Client: The target is a YwqK family antitoxin from a Flavobacteriaceae toxin-antitoxin system, with this sequence: MKIKYFSISILLLILLNSCKDERIIISEKWDNGITKEEKKWINKELDSYIELTYYENGQIGLEKHYNDGKLNVFKSYYETGEISALVMYHNEVSIFGAEYYKNGQIMGSVPTNLNGKINGTITYFYENGNLRGKQKYLNNKPVGNSKEYDLNGKLISE

The starting minibinder is: MKKLKQKELKEMLKELKEKLKELKEYIKKVFPGKEYKQYADLLQMTLDDIDEGEYDEEEREDAQEEANNNFIFLNKLEEIVKQIKKI

Backbone model:
Amino acid sequence: MKIKYFSISILLLILLNSCKDERIIISEKWDNGITKEEKKWINKELDSYIELTYYENGQIGLEKHYNDGKLNVFKSYYETGEISALVMYHNEVSIFGAEYYKNGQIMGSVPTNLNGKINGTITYFYENGNLRGKQKYLNNKPVGNSKEYDLNGKLISE
Amino acid sequence: MKKLKQKELKEMLKELKEKLKELKEYIKKVFPGKEYKQYADLLQMTLDDIDEGEYDEEEREDAQEEANNNFIFLNKLEEIVKQIKKI
Repeated sequence: MKIKYFSISILLLILLNSCKDERIIISEKWDNGITKEEKKWINKELDSYIELTYYENGQIGLEKHYNDGKLNVFKSYYETGEISALVMYHNEVSIFGAEYYKNGQIMGSVPTNLNGKINGTITYFYENGNLRGKQKYLNNKPVGNSKEYDLNGKLISE
Repeated sequence: MKKLKQKELKEMLKELKEKLKELKEYIKKVFPGKEYKQYADLLQMTLDDIDEGEYDEEEREDAQEEANNNFIFLNKLEEIVKQIKKI
């Protein structure tokens, strides 16, 4: 068998390459050699994986989660590393979107139904985490009065 | 969609709140970031608002549609957080 005649050095190189995590595929790099885009398998049989995009400083910029080959979660990040947006999907239809302040506090959110219409309560917050306002919607139509609050959580309009 | 009576809607809300409570405990233990906890808190706010309301028949259908969407959102959140932990 020809493998018995290979040098130990060549066999070690083969073994070292096989020890790499095959779940990670780097598809693009910045000019400075830092990873720009990569794909990480969670489960190949279920076509479940994560795609990551990085800023030039090495911080994650975008994070996409796929389940059954379909986009399931989207996250974006500030260049300083804090989450800036989160979107959740059901069968590739956006059902929830949110934006965040740099301190990690949710700024606002929009829920949608499976027909892509706003359905549920649009909610806004101050940077201190206190509720700023909310407005209920059914199929893109506002229902009832909007509610607005001051910085201390006191209701000031409805 | 099957129209629920007031008692059935209250039972649905109770079941959703119990499931959400368990999921919030899991998220708190597993995730250091705030984004999933904050989403769960939004789902809780919606359930509490629905549970506090008193509805005529048309308003109850609207409340039920919102509860159904909350159920979909809660199941999606559970799927996402548990998928991450299978690795």

Consultant: All the structures here are models, and every effect on binding is predicted from them rather than measured.

Client: Would the Glu79 to Asp variant outcompete the starting design for the target?

Consultant: No, it is predicted to lose by a wide margin, so the starting design stays. Glu79, on the binder's third helix, hydrogen-bonds to the target's Asn67, whereas Asp makes no lasting contact. Aspartate has the same charge but is one carbon shorter, so reach may be the problem. Other contacts shift too, and binder Lys76 loses its hydrogen bond to the backbone of target Tyr89.

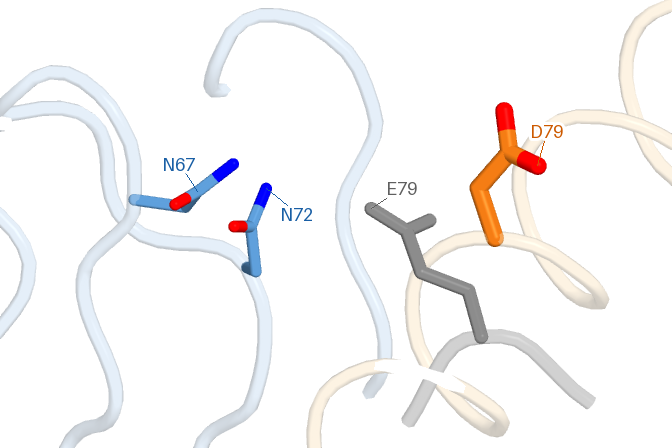
Glu79 to Asp near the target's Asn67 and Asn72, with the old side chain gray, the new one orange and target residues blue. Dashes in these pictures mark polar contacts in a single prediction; the description keeps to bonds found in a majority of the models.

Client: True or false: with Leu77 to Val, the binder no longer binds as well as the starting design.

Consultant: False; it is predicted to bind better, and becomes the best design so far. Leu77, on the third helix, only grazes the target's Met88, while Val rests against it. Binder Met45 also settles onto target Ile106, Thr123 and Phe125, although binder Glu35 gives up its salt bridge to target Lys75. The smaller side chain may let the helices seat more snugly.

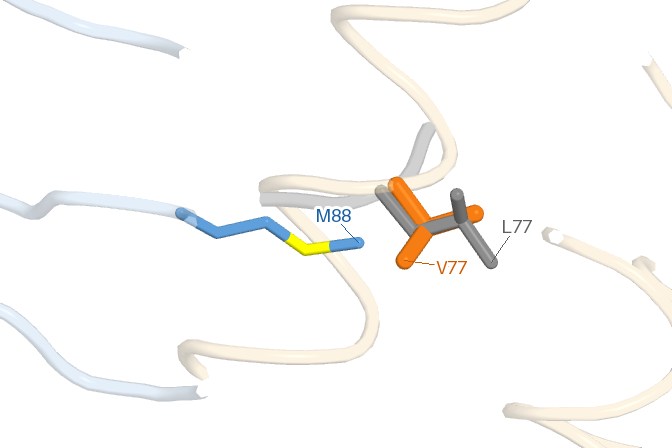
Leu77 to Val, shown with the target's Met88.

Client: Rank Ile72 to Val against the best design so far: which binds more strongly?

Consultant: Neither; they look equivalent in the predictions, so Ile72 stays. From the third helix, Ile touches the target's His90 and Leu114, while Val touches its Ile95 instead. One nonpolar contact surface seems to substitute for another.

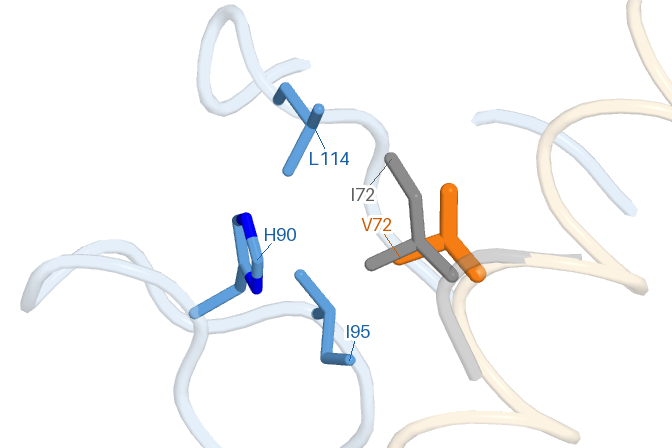
Ile72 to Val among the target's His90, Ile95 and Leu114.

Client: What happens to binding in the Met45 to Ile variant?

Consultant: Predicted binding goes up, and Ile45 is carried forward. Met45, on the second helix, reaches the target's Ile106, Thr123 and Phe125. Ile keeps only Phe125, while binder Leu42 picks up target Ala98 and binder Val77 slips off target Met88. The contacts alone don't explain the gain, but a stiffer, branched side chain may lose less freedom on binding than flexible methionine.

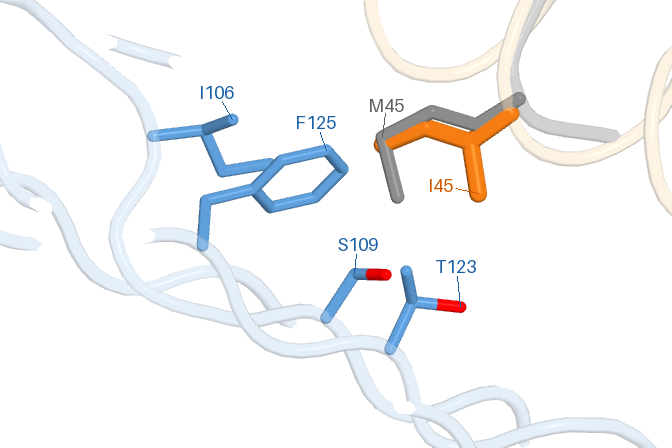
Met45 to Ile beside the target's Ile106, Ser109, Thr123 and Phe125.

Client: Is the variant with Asp62 to Glu, Glu66 to Val and Lys76 to Tyr a stronger or weaker binder than the best design so far?

Consultant: Much weaker, by prediction, so none is kept. All sit on the third helix, and the binder adopts a different pose. Glu62 retains Asp's contact with the target's Leu138 and adds Asn139 and a backbone hydrogen bond to Asn119. Val66 also touches Asn119, but loses Glu's contact with target Gly120 and salt bridge to Lys136. Tyr76 still hydrogen-bonds to target Asn72 and now touches Asn67, but gives up lysine's contacts with Met88, Ile95 and the Tyr89 backbone. Those lost polar links may matter, though no replacement can be blamed individually.

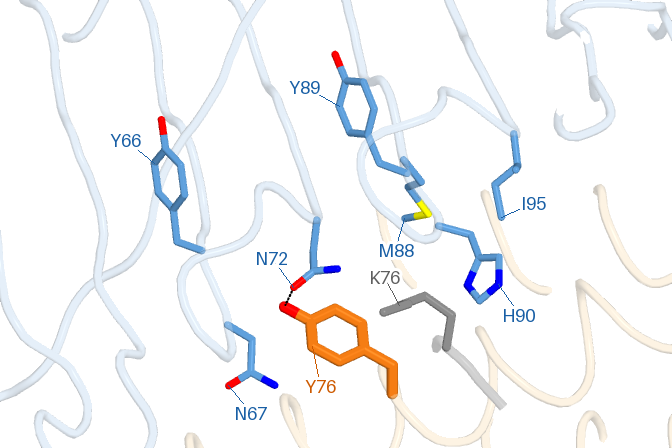
Lys76 to Tyr, with target residues including Asn67, Asn72, Met88, Tyr89 and Ile95.

Client: Should Thr46 to Val, Glu52 to Asp and Ile84 to Gln together be considered a gain-of-binding variant?

Consultant: Yes, it gains predicted binding, and all three join the best design so far. On the second helix, Thr46 only brushes the target's Phe96, whereas Val packs against it. Exchanging a hydroxyl for a methyl suits an aromatic neighbor, and binder Ile45 gains target Ile106 as well. Position 52, in a loop, and position 84, on the third helix, have no steady contact before or after. Val46 is the tempting explanation, but no variant isolates it.

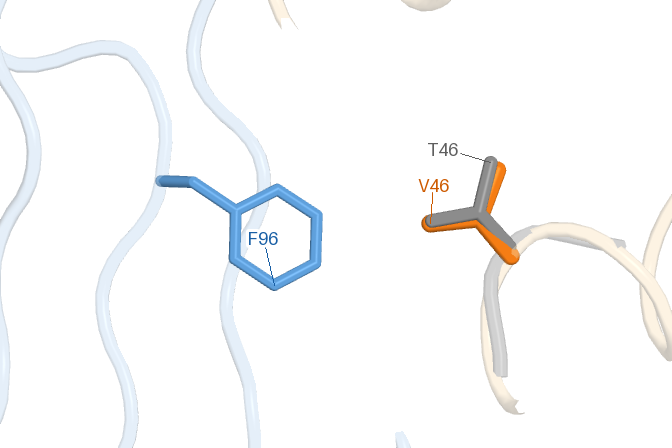
Thr46 to Val next to the target's Phe96.

Client: Would Ile80 to Phe outcompete the best design so far?

Consultant: No, it would plausibly lose in the modelled contest, so Ile80 remains. Ile, on the third helix, lies against the target's Val73 and Met88. Phe keeps both and adds His65, but binder Ile72, Phe73 and Lys76 lose packing against target Ile95, Met88 and Asn72, respectively. The bulky ring may prop the helix away from the surface.

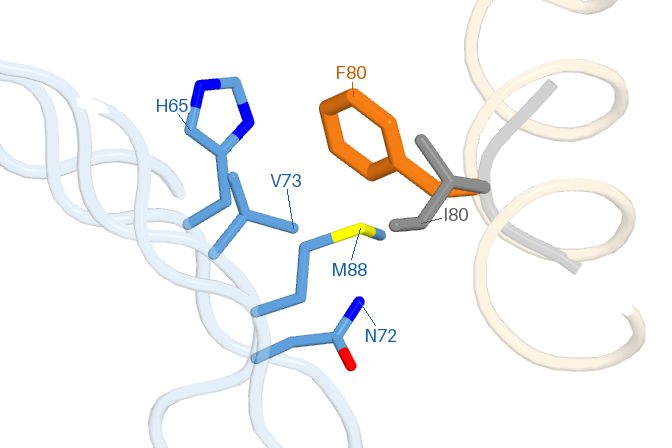
Ile80 to Phe among the target's His65, Asn72, Val73 and Met88.

Client: True or false: with Ile45 back to Met, the binder no longer binds as well as the best design so far.

Consultant: True, it is predicted to bind less well, and Ile45 stays. Met keeps Ile's contacts with the target's Ile106 and Phe125 and extends to Phe96 and Ser109. Touching more does not help here. This agrees with the earlier comparison and again suggests that a compact, less flexible side chain suits the site.

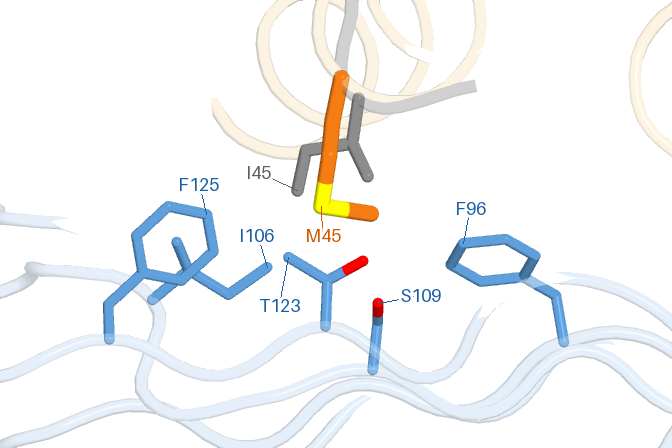
Ile45 to Met with the target's Phe96, Ile106, Ser109, Thr123 and Phe125.

Client: How does the variant with Asp41 to Glu, Gln83 to Phe and Ile87 to Ala rank against the best design so far?

Consultant: Their predicted binding looks equivalent, so nothing is adopted. On the second helix, Asp41 has no steady partner and Glu merely skims the target's Tyr100. On the third, Gln83 hydrogen-bonds to target Asn67, while Phe finds no lasting contact. At the binder's tip, both Ile87 and Ala just graze target Ile42. Gln83's hydrogen bond seems dispensable, unless another replacement offsets its loss.

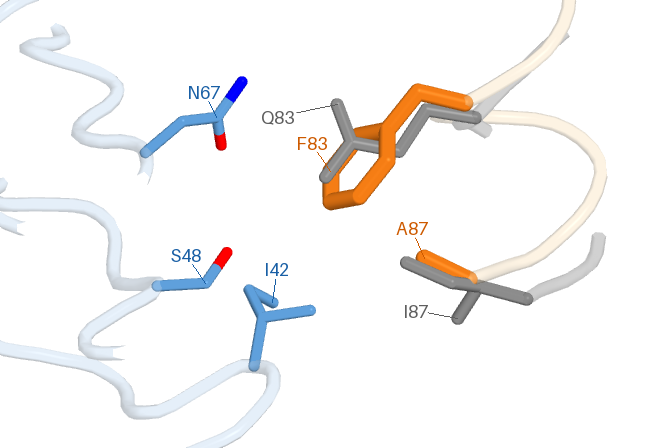
Ile87 to Ala and Gln83 to Phe, with the target's Ile42, Ser48 and Asn67.

Client: What happens to binding with Tyr39 to Gln, Ile45 to Met and Ile87 to Asn?

Consultant: It is expected to fall sharply, and the variant is set aside. Tyr39, on the second helix, covers the target's Leu86 and Met88. Gln keeps these, adding Phe96 and a hydrogen bond to Tyr100. Met45 trades target Ile106 and Phe125 for Thr123, and Asn87 sits closer against target Ile42. Meanwhile, binder Gln38, Leu42 and Val46 lose contacts, suggesting a poorer seat for the second helix. Met45 is already unfavorable alone, so the other replacements' shares are unclear.

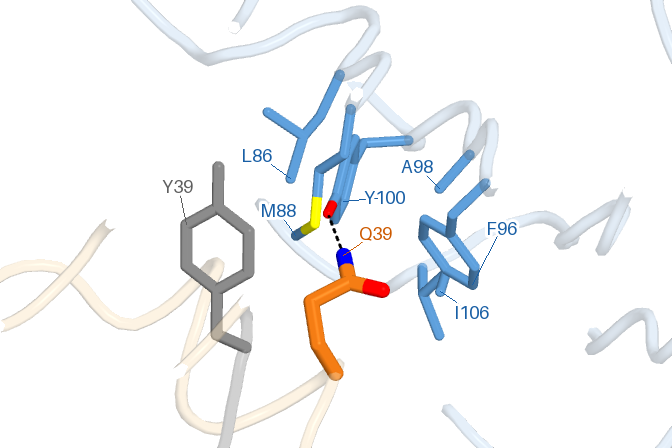
Tyr39 to Gln near the target's Leu86, Met88, Phe96 and Tyr100, with the old binder laid onto the new pose.

Client: Does Ile87 to Ala alone make a stronger or weaker binder than the best design so far?

Consultant: Neither; it is computed to be about on par, and Ile87 stays. Ile hardly reaches the target's Ile42 and Ala has no steady contact, so there is probably little to lose at this tip.

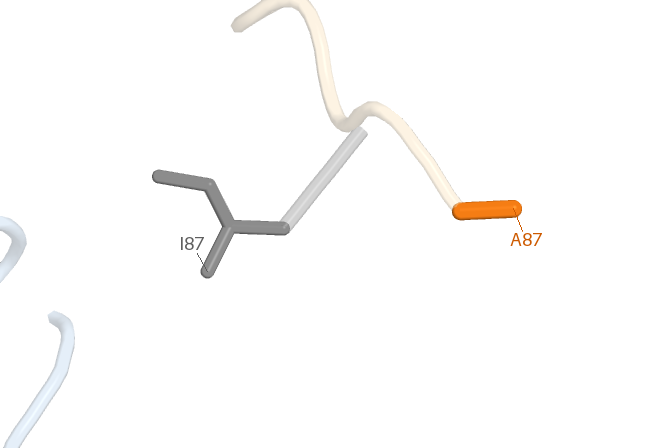
Ile87 to Ala, with the old binder laid onto the new pose and no target residue close enough to draw.

Client: Should Ile45 to Ser, Ile50 to Tyr and Gln83 to Met count as a gain-of-binding variant?

Consultant: No, it loses a great deal of predicted binding and is dropped. Small, polar Ser45 abandons the target's Ile106 and Phe125, only brushing Thr123. Loop position 50 has no steady contact either way, and Met83 grazes target Asn67 without Gln's hydrogen bond. Binder Tyr39 and Leu42 lose packing too. Uncovering the nonpolar patch at position 45 is a plausible cause, though the effects cannot be separated.

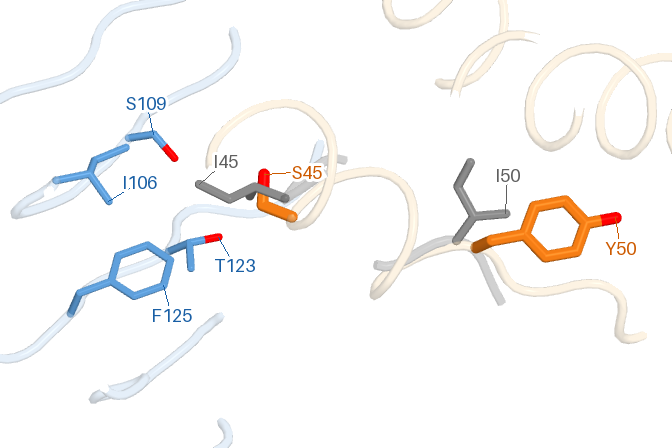
Ile45 to Ser and Ile50 to Tyr, with the target's Ile106, Ser109, Thr123 and Phe125.

Client: Would Lys28 to Glu outcompete the best design so far?

Consultant: Plausibly not; the predictions have them evenly matched, so Lys28 remains. Neither side chain, on the first helix, steadily touches the target, which may be why reversing the charge matters so little.

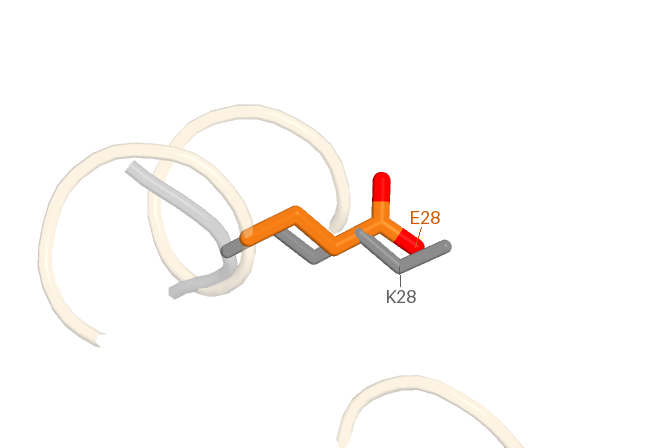
Lys28 to Glu, with no target residue near enough to draw.

Client: True or false: with Leu42 to Ile, the binder no longer binds as well as the best design so far.

Consultant: False; it is predicted to bind just as well, and Leu42 stays. From the second helix, Leu contacts the target's Phe96 and Ala98, while Ile contacts Phe96 and Met88. Binder Ile72 loses target Ile95, but either isomer seems to cover this hydrophobic spot adequately.

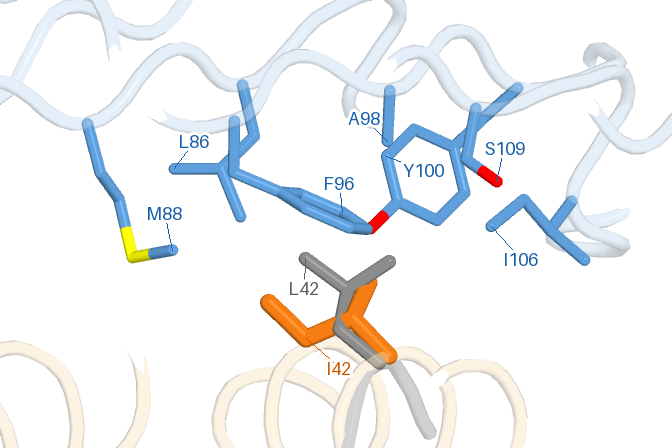
Leu42 to Ile, with target residues including Met88, Phe96 and Ala98.

Client: Which binds more strongly, the best design so far or the variant with Gln38 to Thr, Asp49 to Tyr and Asp62 to Thr?

Consultant: The best design so far is predicted to bind far more strongly, and it stands. Its Gln38 lies against the target's Ile83 and Tyr100, and its Asp62 against Leu138. Its Asp49, on the second helix, hydrogen-bonds to target Thr121 and forms a salt bridge with Lys134. Tyrosine lacks the charge for that bridge, but the variant cannot be placed reliably on the target, so its contacts and the cause remain uncertain.

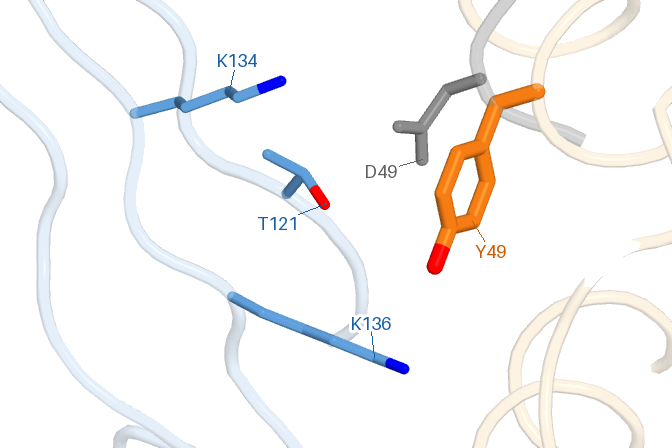
Asp49 to Tyr with the target's Thr121, Lys134 and Lys136.

Client: Which design is best overall?

Consultant: The one carrying Leu77 to Val, Met45 to Ile, Thr46 to Val, Glu52 to Asp and Ile84 to Gln. It is predicted to bind far better than the start, with a confidently modelled interface. Its sequence is: MKKLKQKELKEMLKELKEKLKELKEYIKKVFPGKEYKQYADLLQIVLDDIDDGEYDEEEREDAQEEANNNFIFLNKVEEIVKQQKKI

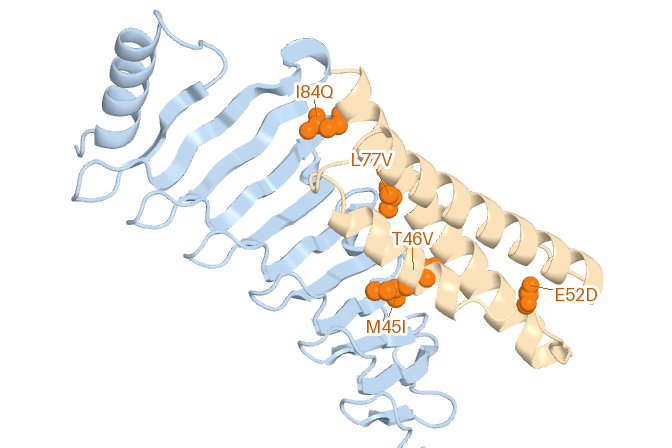
The whole final complex, with the target pale blue, the binder pale orange and side chains that differ from the start as orange spheres.

Client: What does this target want from a binder?

Consultant: The predictions favor close nonpolar packing by the second and third helices across the target's strands, especially Met88, Phe96, Ile106 and Phe125. On the binder, that means Ile over Met at 45, Val over Leu at 77, Ile over Phe at 80, and Leu or Ile at 42. Val46 and the aromatic Tyr39 and Phe73 complete that surface, though none is tested alone.

Around it, the favored design keeps binder Asp49 and Glu66 paired with target Lys134 and Lys136, and binder Lys76 hydrogen-bonded to target Asn72 and the Tyr89 backbone. Evidence for these comes only from combined replacements. Binder positions 28, 72 and 87 tolerate the single replacements tried.

The predictions argue against shortening Glu79, at least in the starting design, against bulk at 80, and probably against a small polar residue at 45 or removing those charged partners. They also caution against choosing a side chain simply because it touches more of the target.